Client: The target is a BED-type domain-containing protein: MPSTTTSKVSRWDQHGREHVVHVQKAGVQRQLTCDTCGWTRKAQFLPWLKAEEHLAQEHQATVDPSASAT
The starting antibody Fv is: VH: EVQLVQSGAEVKKPGESLKISCQAFGYSITDDYMEWIRQMPGQGLEWIGLINPKLGIINYNENFKGQATLSADKSSSTAYLQWSSLKASDTAMYFCARLGTSDDVDPPETYWGQGTMVTVSS VL: DVVMTQTPLSLPVTPGEPASISCTSGQSLLFSDINSLLHWYLQKPGQSPKLLIYKASNRYSGVPDRFSGSGSGTDFTLKISRVEAEDVGVYFCSQTEKPPYTFGQGTKLEIK

The predicted pose of the binder on its target:
């Protein structure tokens, strides 16, 4: 469903594997879902930042090739 | 009772550095992000960035990268804003704030420090 | 950066009359069919800002019901149904959809 996945956060680990957290609508809130481990949580205020933290903490995925281009 | 208490006003000369403290009472700073926001005299609000004191993860406004440094000391429940090589245009009221962004509480719990006035003049 | 534009910047109001403040974002604040990450603050003279409305339309604890928020996408509105003297100050909208988080320029509400 295109309208249910409108944003994602991708980071790469030291082995070059991509890890993705999707941001999807969940009632009146946003729900984050990690493709790698199935982790989910709802976010009221800072979905982007919560996604980055999960990727860094749980998957050691901190590399963002698009950020280094800027 | 939750309270954020900031260090006192400072008068600085251009080129000097700044370190402002923000001490949290009534909760551990590891319970939520700490955000920093400044307000130049007669102007709007500018978001400087935030720190997750539990994980040490920091997100800066790109406009202030290289100037601002956020840190926290968990043992004293104190967050810090450092600013290198101040300019007159950095004259502003600097606030720390807990804006309820942990998503563990509904409604959000928001608290602001009292502000630290920083005046940069020759 | 998501630019937030407020109108008007100055809002003189007779006590007891309604007031309306507009906040327009330079990018749509997703998702349009749920509450946007758009918040309203009041900074009274000499004070730190205080949260009034969060997620477009939710009143913060202790905020009088004469304050209401609405809108989605790019257009958001704060309304005060009946202005009181204690409502004087600067009102800011704020977005937390995407870093860097940004504020509107502020609307100074004054009693005329």
């Amino acid at each position: 469903m295109p309208s249910t996945t409108t944003s994602k956060v991708s980071r790469w680990d030291q082995h070059g594997r991509e890890h993705v957290v999707h941001v999807q609508k969940a009632g009146v809130q946003r729900q984050l879902t990690c493709d790698t481990c199935g982790w989910t949580r709802k976010a009221q205020f800072l979905p982007w930042l919560k996604a980055e933290e999960h990727l860094a903490q749980e998957h050691q995925a901190t590399v963002d090739p698009s950020a280094s281009a800027t | 009772e939750v309270q954020l208490v900031q260090s006192g006003a400072e008068v600085k000369k251009p080129g000097e550095s700044l370190k402002i403290s923000c001490q949290a009472f009534g909760y551990s700073i590891t319970d939520d992000y700490m955000e920093w926001i400044r307000q130049m005299p007669g102007q709007g609000l500018e978001w400087i960035g935030l720190i997750n004191p539990k994980l040490g993860i920091i997100n800066y406004n790109e406009n202030f990268k290289g100037q601002a440094t956020l840190s926290a000391d968990k043992s004293s429940s104190t967050a810090y804003l450092q600013w290198s090589s101040l300019k007159a245009s950095d004259t502003a009221m600097y606030f720390c704030a807990r804006l309820g962004t942990s998503d563990d509480v509904d409604p959000p719990e928001t608290y602001w420090g009292q502000g630290t006035m920083v005046t940069v003049s020759s | 950066d998501v630019v937030m534009t407020q109108t008007p910047l100055s809002l003189p109001v007779t006590p007891g009359e309604p007031a309306s403040i507009s906040c327009t974002s330079g990018q749509s604040l997703l998702f349009s069919d749920i509450n946007s990450l758009l918040h309203w603050y009041l900074q009274k003279p000499g004070q730190s800002p205080k949260l009034l409305i969060y997620k477009a339309s939710n009143r913060y604890s202790g905020v009088p019901d004469r304050f209401s928020g609405s809108g989605s996408g790019t257009d958001f509105t704060l309304k005060i149904s009946r202005v009181e003297a204690e409502d004087v100050g600067v009102y800011f909208c704020s977005q937390t959809e995407k870093p860097p988080y940004t504020f509107g320029q502020g609307t100074k509400l004054e009693i005329k």

Consultant: All structures and binding changes here are computed predictions, not measurements.

Client: Numbering each chain sequentially, what about heavy-chain p.Ser102Trp and p.Asp103Met with light-chain p.Phe31Gln?

Consultant: They are expected to hurt badly, leaving no reliable pose. Asp103 forms salt bridges with target Arg41 and Lys50, which neutral methionine cannot replace. The parent sequence stays.

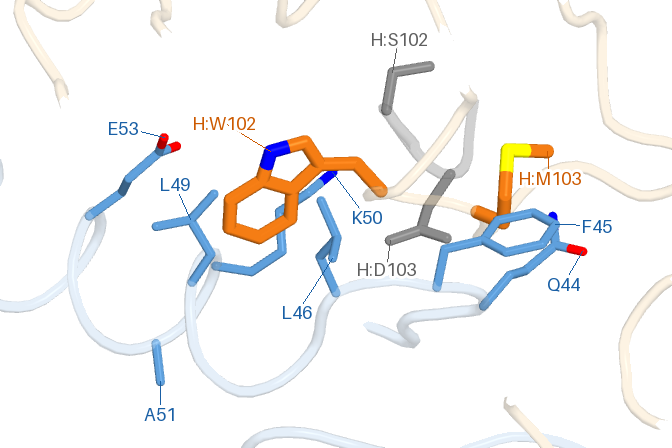
Heavy-chain p.Ser102Trp and p.Asp103Met, overlaid on the parent pose near target Phe45 and Lys50, with old side chains gray, new ones orange and target residues blue. Each close-up shows one of several predicted models, with close polar atoms joined by dashes; some don't hold up in repeat predictions, and the text doesn't count them.

Client: And heavy-chain p.Asp103Gln and p.Asp106Thr with light-chain p.His39Val?

Consultant: This set is expected to hurt, and its placement is uncertain. Glutamine can hydrogen-bond but lacks Asp103's charge, while valine may miss His39's contact with target Phe45.

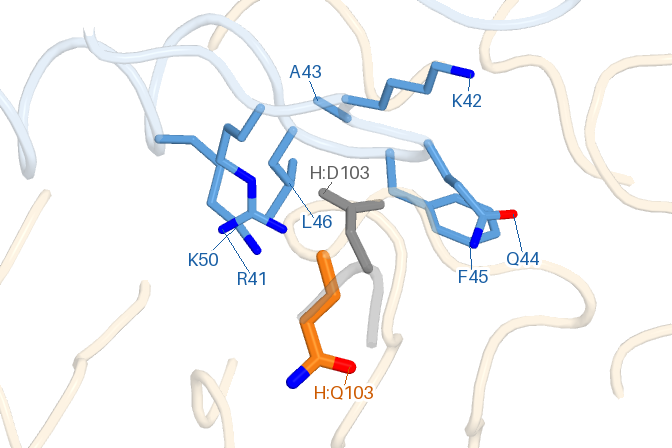
Heavy-chain p.Asp103Gln, overlaid on the parent pose near target Arg41 and Lys50.

Client: How about heavy-chain p.Leu55Glu with light-chain p.Asn35His?

Consultant: Expect them to hurt. No dependable pose emerges, but Leu55 rests against target Glu53, which could repel a glutamate. Asn35 bonds to target Arg30 through its backbone, so histidine's effect is unclear.

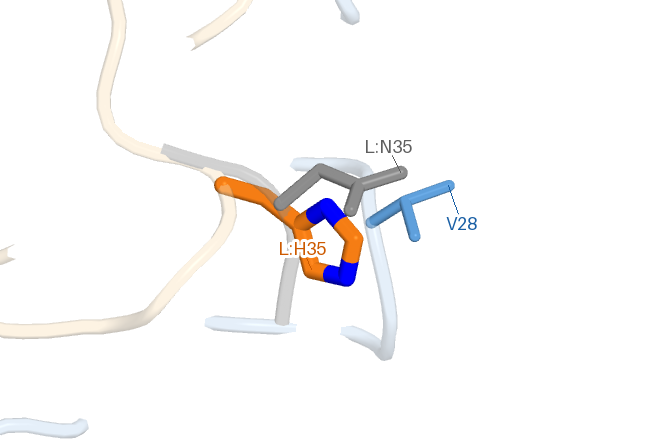
Light-chain p.Asn35His near target Val28.

Client: What of heavy-chain p.Ser102Glu and p.Asp103Glu with light-chain p.Thr96Val?

Consultant: These are expected to hurt, with the pose unresolved. Glu103 keeps the charge but may reach too far, and valine lacks the hydroxyl Thr96 offers the backbone of target Phe45.

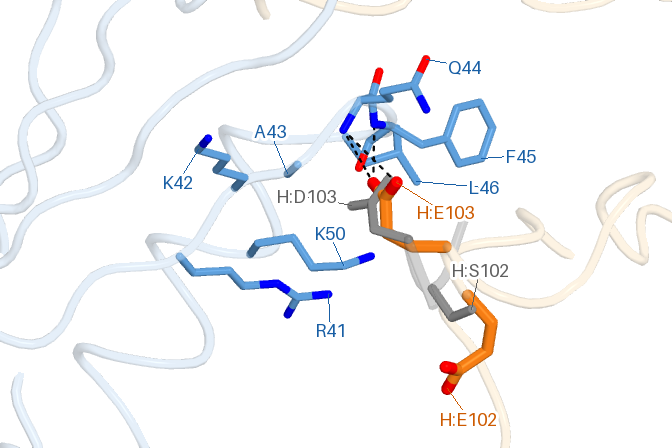
Heavy-chain p.Ser102Glu and p.Asp103Glu near target Arg41 and Lys50.

Client: Suppose heavy-chain p.Leu55Pro joins light-chain p.Leu37Phe and p.Tyr54Ser?

Consultant: That is expected to hurt, and the complex becomes uncertain. Leu37 and Tyr54 both touch target Phe45, so enlarging one and shrinking the other may spoil the fit. Proline could also distort CDR-H2.

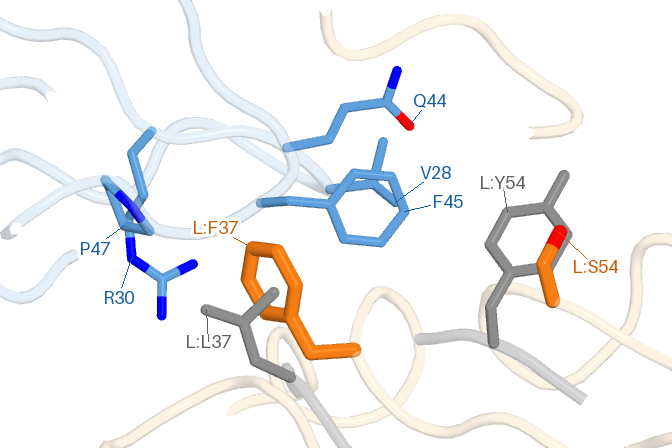
Light-chain p.Leu37Phe and p.Tyr54Ser near target Phe45 and Pro47.

Client: And heavy-chain p.Tyr33Glu with light-chain p.Phe31Glu?

Consultant: They are expected to hurt severely, with no trustworthy pose. Tyr33 covers target Leu46 and Leu49 and hydrogen-bonds to Glu53, surroundings that probably disfavor an acid. Phe31's ring, lying against target Gln24, Lys25 and Arg30, also goes.

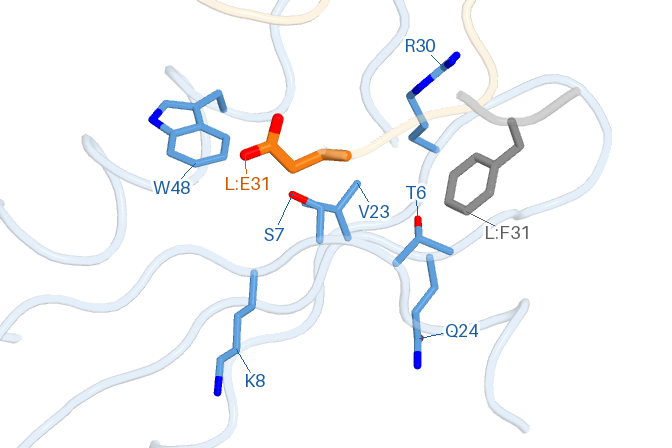
Light-chain p.Phe31Glu, overlaid on the parent pose near target Gln24 and Arg30.

Client: What about heavy-chain p.Tyr33Leu with light-chain p.Phe31Pro and p.Tyr101Lys?

Consultant: The combination is expected to hurt, leaving the placement doubtful. Leucine cannot make Tyr33's hydrogen bond, and lysine puts a charge where Tyr101 meets nonpolar target Leu46. Either could contribute, as could losing Phe31's ring.

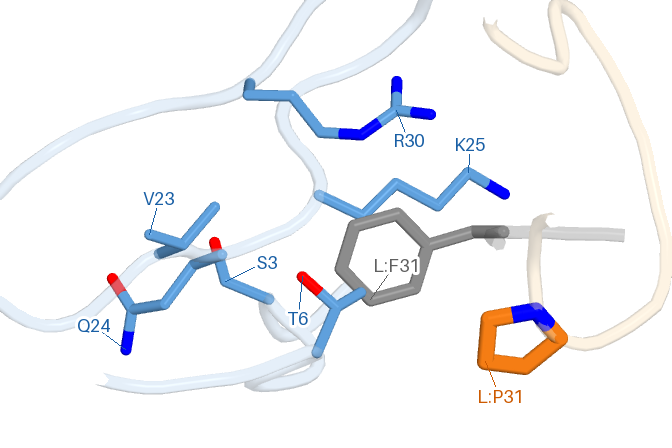
Light-chain p.Phe31Pro near target Gln24, Lys25 and Arg30.

Client: How do heavy-chain p.Leu55His and light-chain p.Lys55Asn fare?

Consultant: They are expected to make little difference. Histidine keeps leucine's contacts with target Glu53 and Gln57. Asparagine gives up lysine's hydrogen bond to target Gln44, and heavy-chain Asp103 loses its bridge to Arg41, but heavy-chain Asp104 gains a bond to Gln44's backbone, perhaps compensating. The parent sequence is still the starting one.

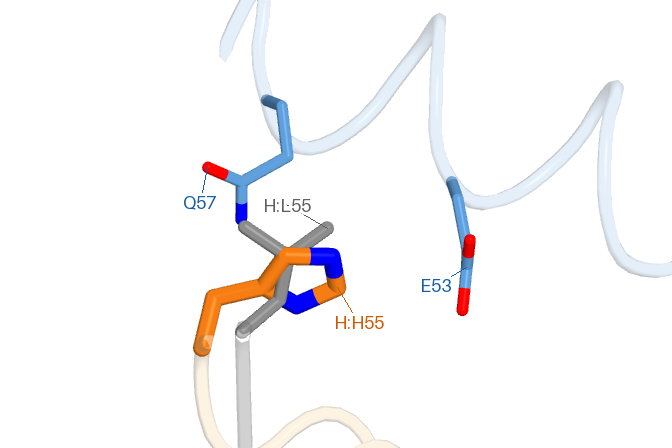
Heavy-chain p.Leu55His near target Glu53 and Gln57.

Client: And heavy-chain p.Leu55Met and p.Asp103Leu with light-chain p.Phe31Leu?

Consultant: This round is expected to hurt, without a settled pose. Leucine cannot supply Asp103's salt bridges or its hydrogen bonds to the target backbone at Gln44 and Phe45, though the other mutations may share responsibility.

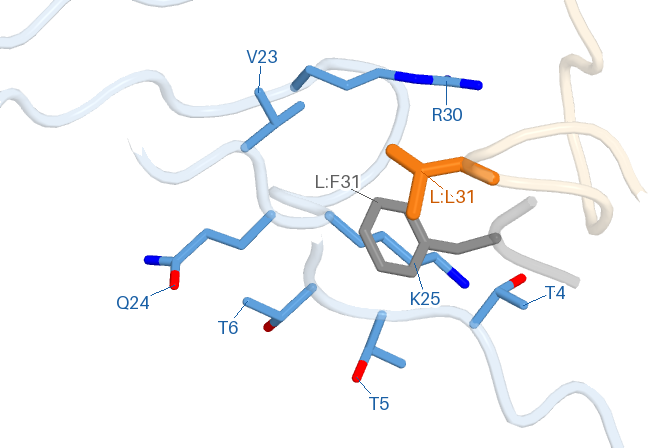
Light-chain p.Phe31Leu near target Gln24, Lys25 and Arg30.

Client: What about light-chain p.Asn35Gly, p.Glu97Leu and p.Tyr101Phe?

Consultant: Together they are expected to help, and they enter the parent sequence. The pose shifts: positions 35 and 97 release target Arg30, with Leu97 only grazing Thr6 and Trp48, while Phe101 stays on Leu46. Light-chain Phe31 moves onto target Pro47 and Trp48, and light-chain Leu30 pairs backbones with Thr6. These new contacts may outweigh the lost salt bridge.

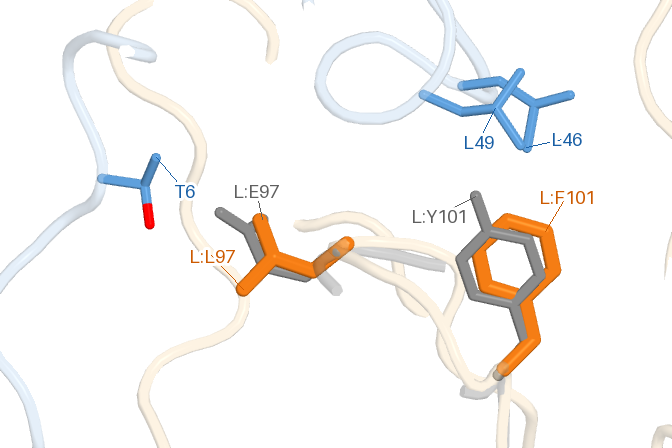
Light-chain p.Glu97Leu and p.Tyr101Phe near target Thr6 and Leu46, with the old binder overlaid on the new pose.

Client: And heavy-chain p.Asp106Asn with light-chain p.Leu37Ile and p.Tyr54His?

Consultant: Despite looking modest, they are expected to hurt greatly, and no clear pose remains. Leu37 sits on target Pro47 and Tyr54 on Phe45. Altered shapes may disturb that packing, but the contacts hardly explain so large a drop.

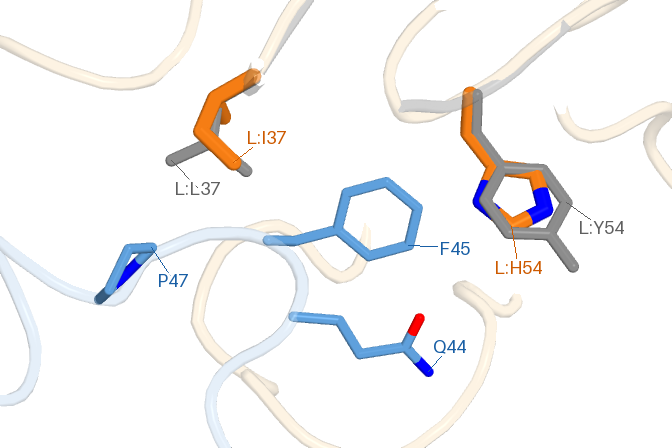
Light-chain p.Leu37Ile and p.Tyr54His, overlaid on the parent pose near target Phe45 and Pro47.

Client: How about light-chain p.Ser36Asn and p.Leu37Asn?

Consultant: This pair is expected to help and is carried forward. Position 36 makes no lasting contact either way, and Asn37 merely brushes target Leu46 and Pro47, where leucine leaned on Pro47. Heavy-chain Thr101 gains target Phe45, but the reason for the improvement is unclear.

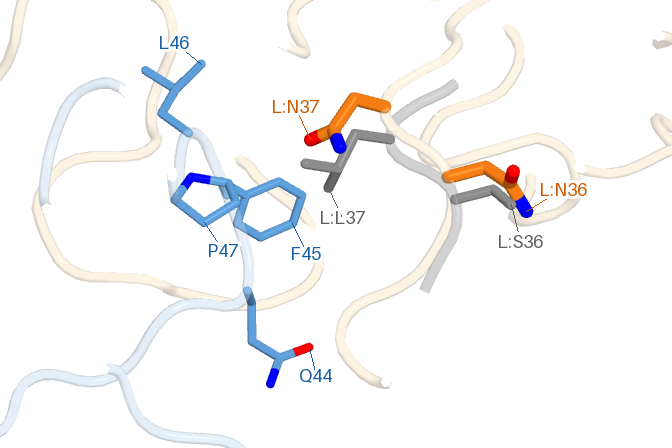
Light-chain p.Ser36Asn and p.Leu37Asn near target Leu46 and Pro47.

Client: What of light-chain p.Ser32Asp, p.Ile34Gly and p.Lys98Val?

Consultant: Expect them to hurt substantially, with no credible pose. Ile34 nestles among target Val23, Arg30, Ala43, Gln44 and Pro47, where glycine would probably leave a gap. Ser32's backbone pairing with target Thr6 and Lys98's contact with Trp48 may suffer too.

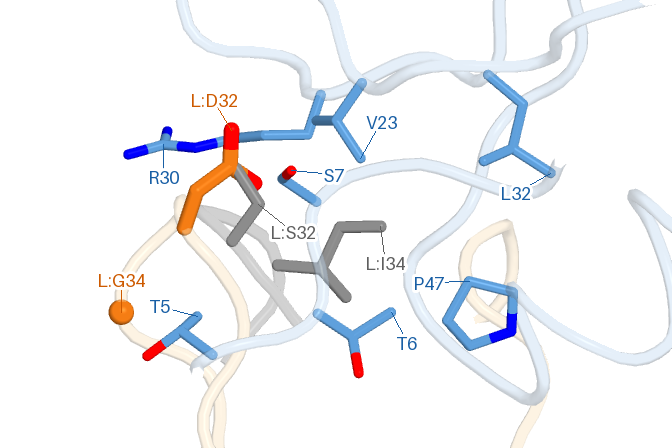
Light-chain p.Ser32Asp and p.Ile34Gly, overlaid on the parent pose near target Thr6, Val23 and Pro47.

Client: And heavy-chain p.Thr101Ser with light-chain p.Leu29Ser?

Consultant: They are expected to help, so the parent sequence takes both. Ser101 keeps target Leu46 but loses Phe45 and a backbone bond to Lys50, while position 29 stays clear of the target. The benefit may come from a shifted pose, which brings heavy-chain Leu55 against target Glu53 and Gln57, and heavy-chain Ile57 against Glu52.

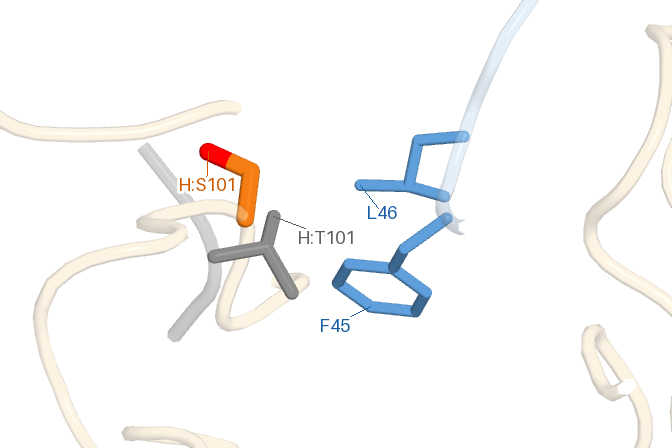
Heavy-chain p.Thr101Ser near target Phe45 and Leu46, with the old binder overlaid on the new pose.

Client: What about heavy-chain p.Leu50Pro and p.Asn59Arg?

Consultant: These are expected to hurt. Arginine turns Asn59's hydrogen bond with target Glu52 into a salt bridge, but approaches target Arg11, which may repel it. Proline still touches target Leu49, yet could strain its own strand. Heavy-chain Tyr33 also loses packing against target Glu53.

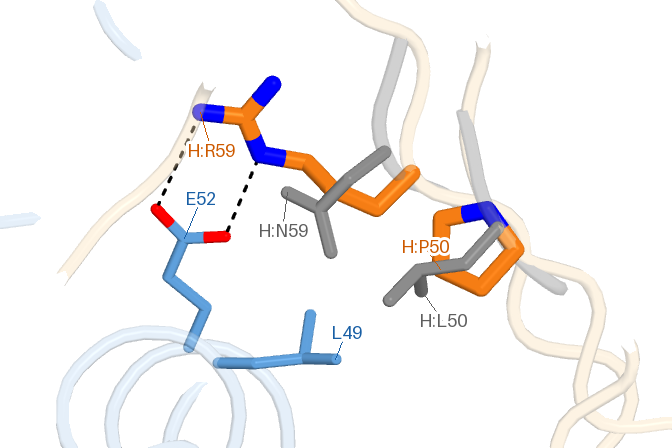
Heavy-chain p.Leu50Pro and p.Asn59Arg near target Leu49 and Glu52, with the old binder overlaid on the new pose.

Client: And heavy-chain p.Gly100Ser and p.Asp106Glu with light-chain p.Leu30Ile?

Consultant: The set is expected to help and joins the parent sequence. Where Leu30 lay against target Thr5, Ile30 also reaches Thr6, Ser7, Val23 and Trp48, and its backbone bonds to Thr4 and Arg30. That fuller fit is the likeliest explanation, since Ser100 only skims the target and Glu106 makes no stable contact, though no mutation is isolated.

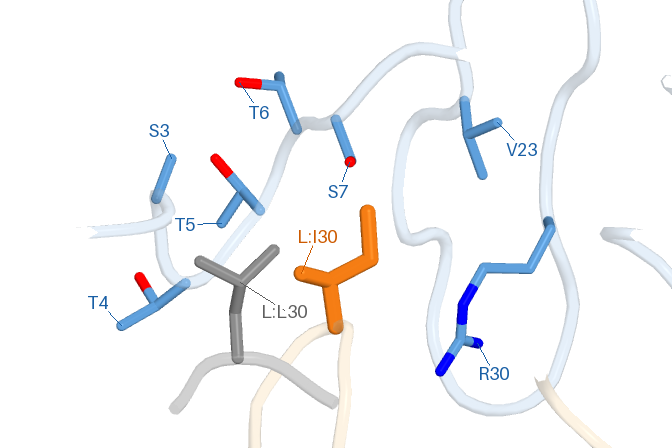
Light-chain p.Leu30Ile near target Thr4, Thr5 and Val23, with the old binder overlaid on the new pose.

Client: How about light-chain p.Leu97Pro and p.Phe101Met?

Consultant: They are expected to hurt sharply. Proline keeps target Pro47 but loses Leu97's contact with Trp48, and methionine scarcely reaches Leu46 and Leu49, which Phe101 covers. Light-chain Ile30 also leaves target Thr6 and Ser7. Poorer coverage of this nonpolar patch plausibly explains the drop.

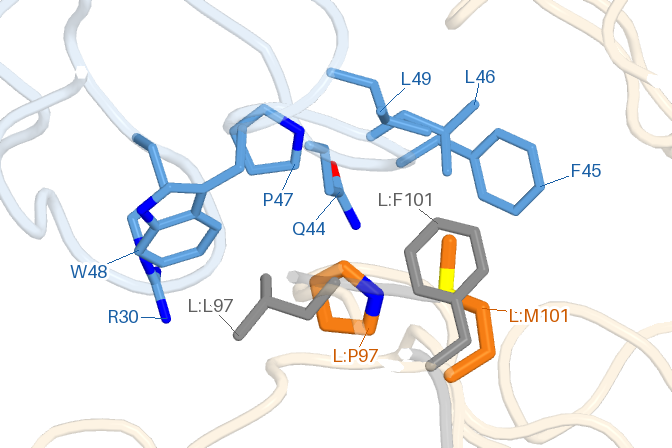
Light-chain p.Leu97Pro and p.Phe101Met near target Leu46, Pro47, Trp48 and Leu49.

Client: Which design comes out best?

Consultant: The one completed by the p.Leu30Ile round, which has a confidently modelled interface and is predicted to bind far better than the start: VH: EVQLVQSGAEVKKPGESLKISCQAFGYSITDDYMEWIRQMPGQGLEWIGLINPKLGIINYNENFKGQATLSADKSSSTAYLQWSSLKASDTAMYFCARLSSSDDVEPPETYWGQGTMVTVSS VL: DVVMTQTPLSLPVTPGEPASISCTSGQSSIFSDIGNNLHWYLQKPGQSPKLLIYKASNRYSGVPDRFSGSGSGTDFTLKISRVEAEDVGVYFCSQTLKPPFTFGQGTKLEIK

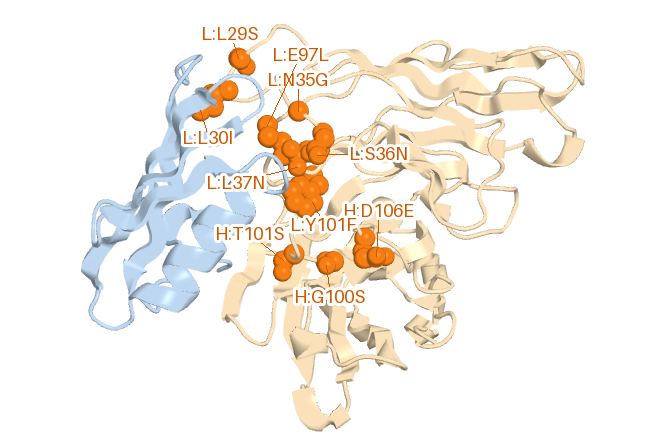
The whole final complex, with the target pale blue, the binder pale orange and side chains that differ from the start as orange spheres.

Client: What does this target want from a binder?

Consultant: The predictions favor nonpolar coverage of target Phe45 through Leu49, supplied by light-chain Phe31, Leu97 and Phe101 and heavy-chain Leu50, Leu99 and Pro108. Branched light-chain Ile30 extends the interface to the target's N-terminal stretch and Val23.

Around that patch, they favor matched polar groups: heavy-chain Asp103 for target Arg41 and Lys50, aromatic heavy-chain Tyr33 with its hydroxyl for Glu53, neutral heavy-chain Asn59 for Glu52, light-chain Asp33 for Lys25, and light-chain Asn37 for the backbone of Gln44 and Leu46.

They disfavor replacing heavy-chain Asp103 or Tyr33, stripping side chains from the nonpolar patch, and putting like charges near target Glu53 or Arg11. Because the mutations come in groups, these preferences remain inferences for any single position.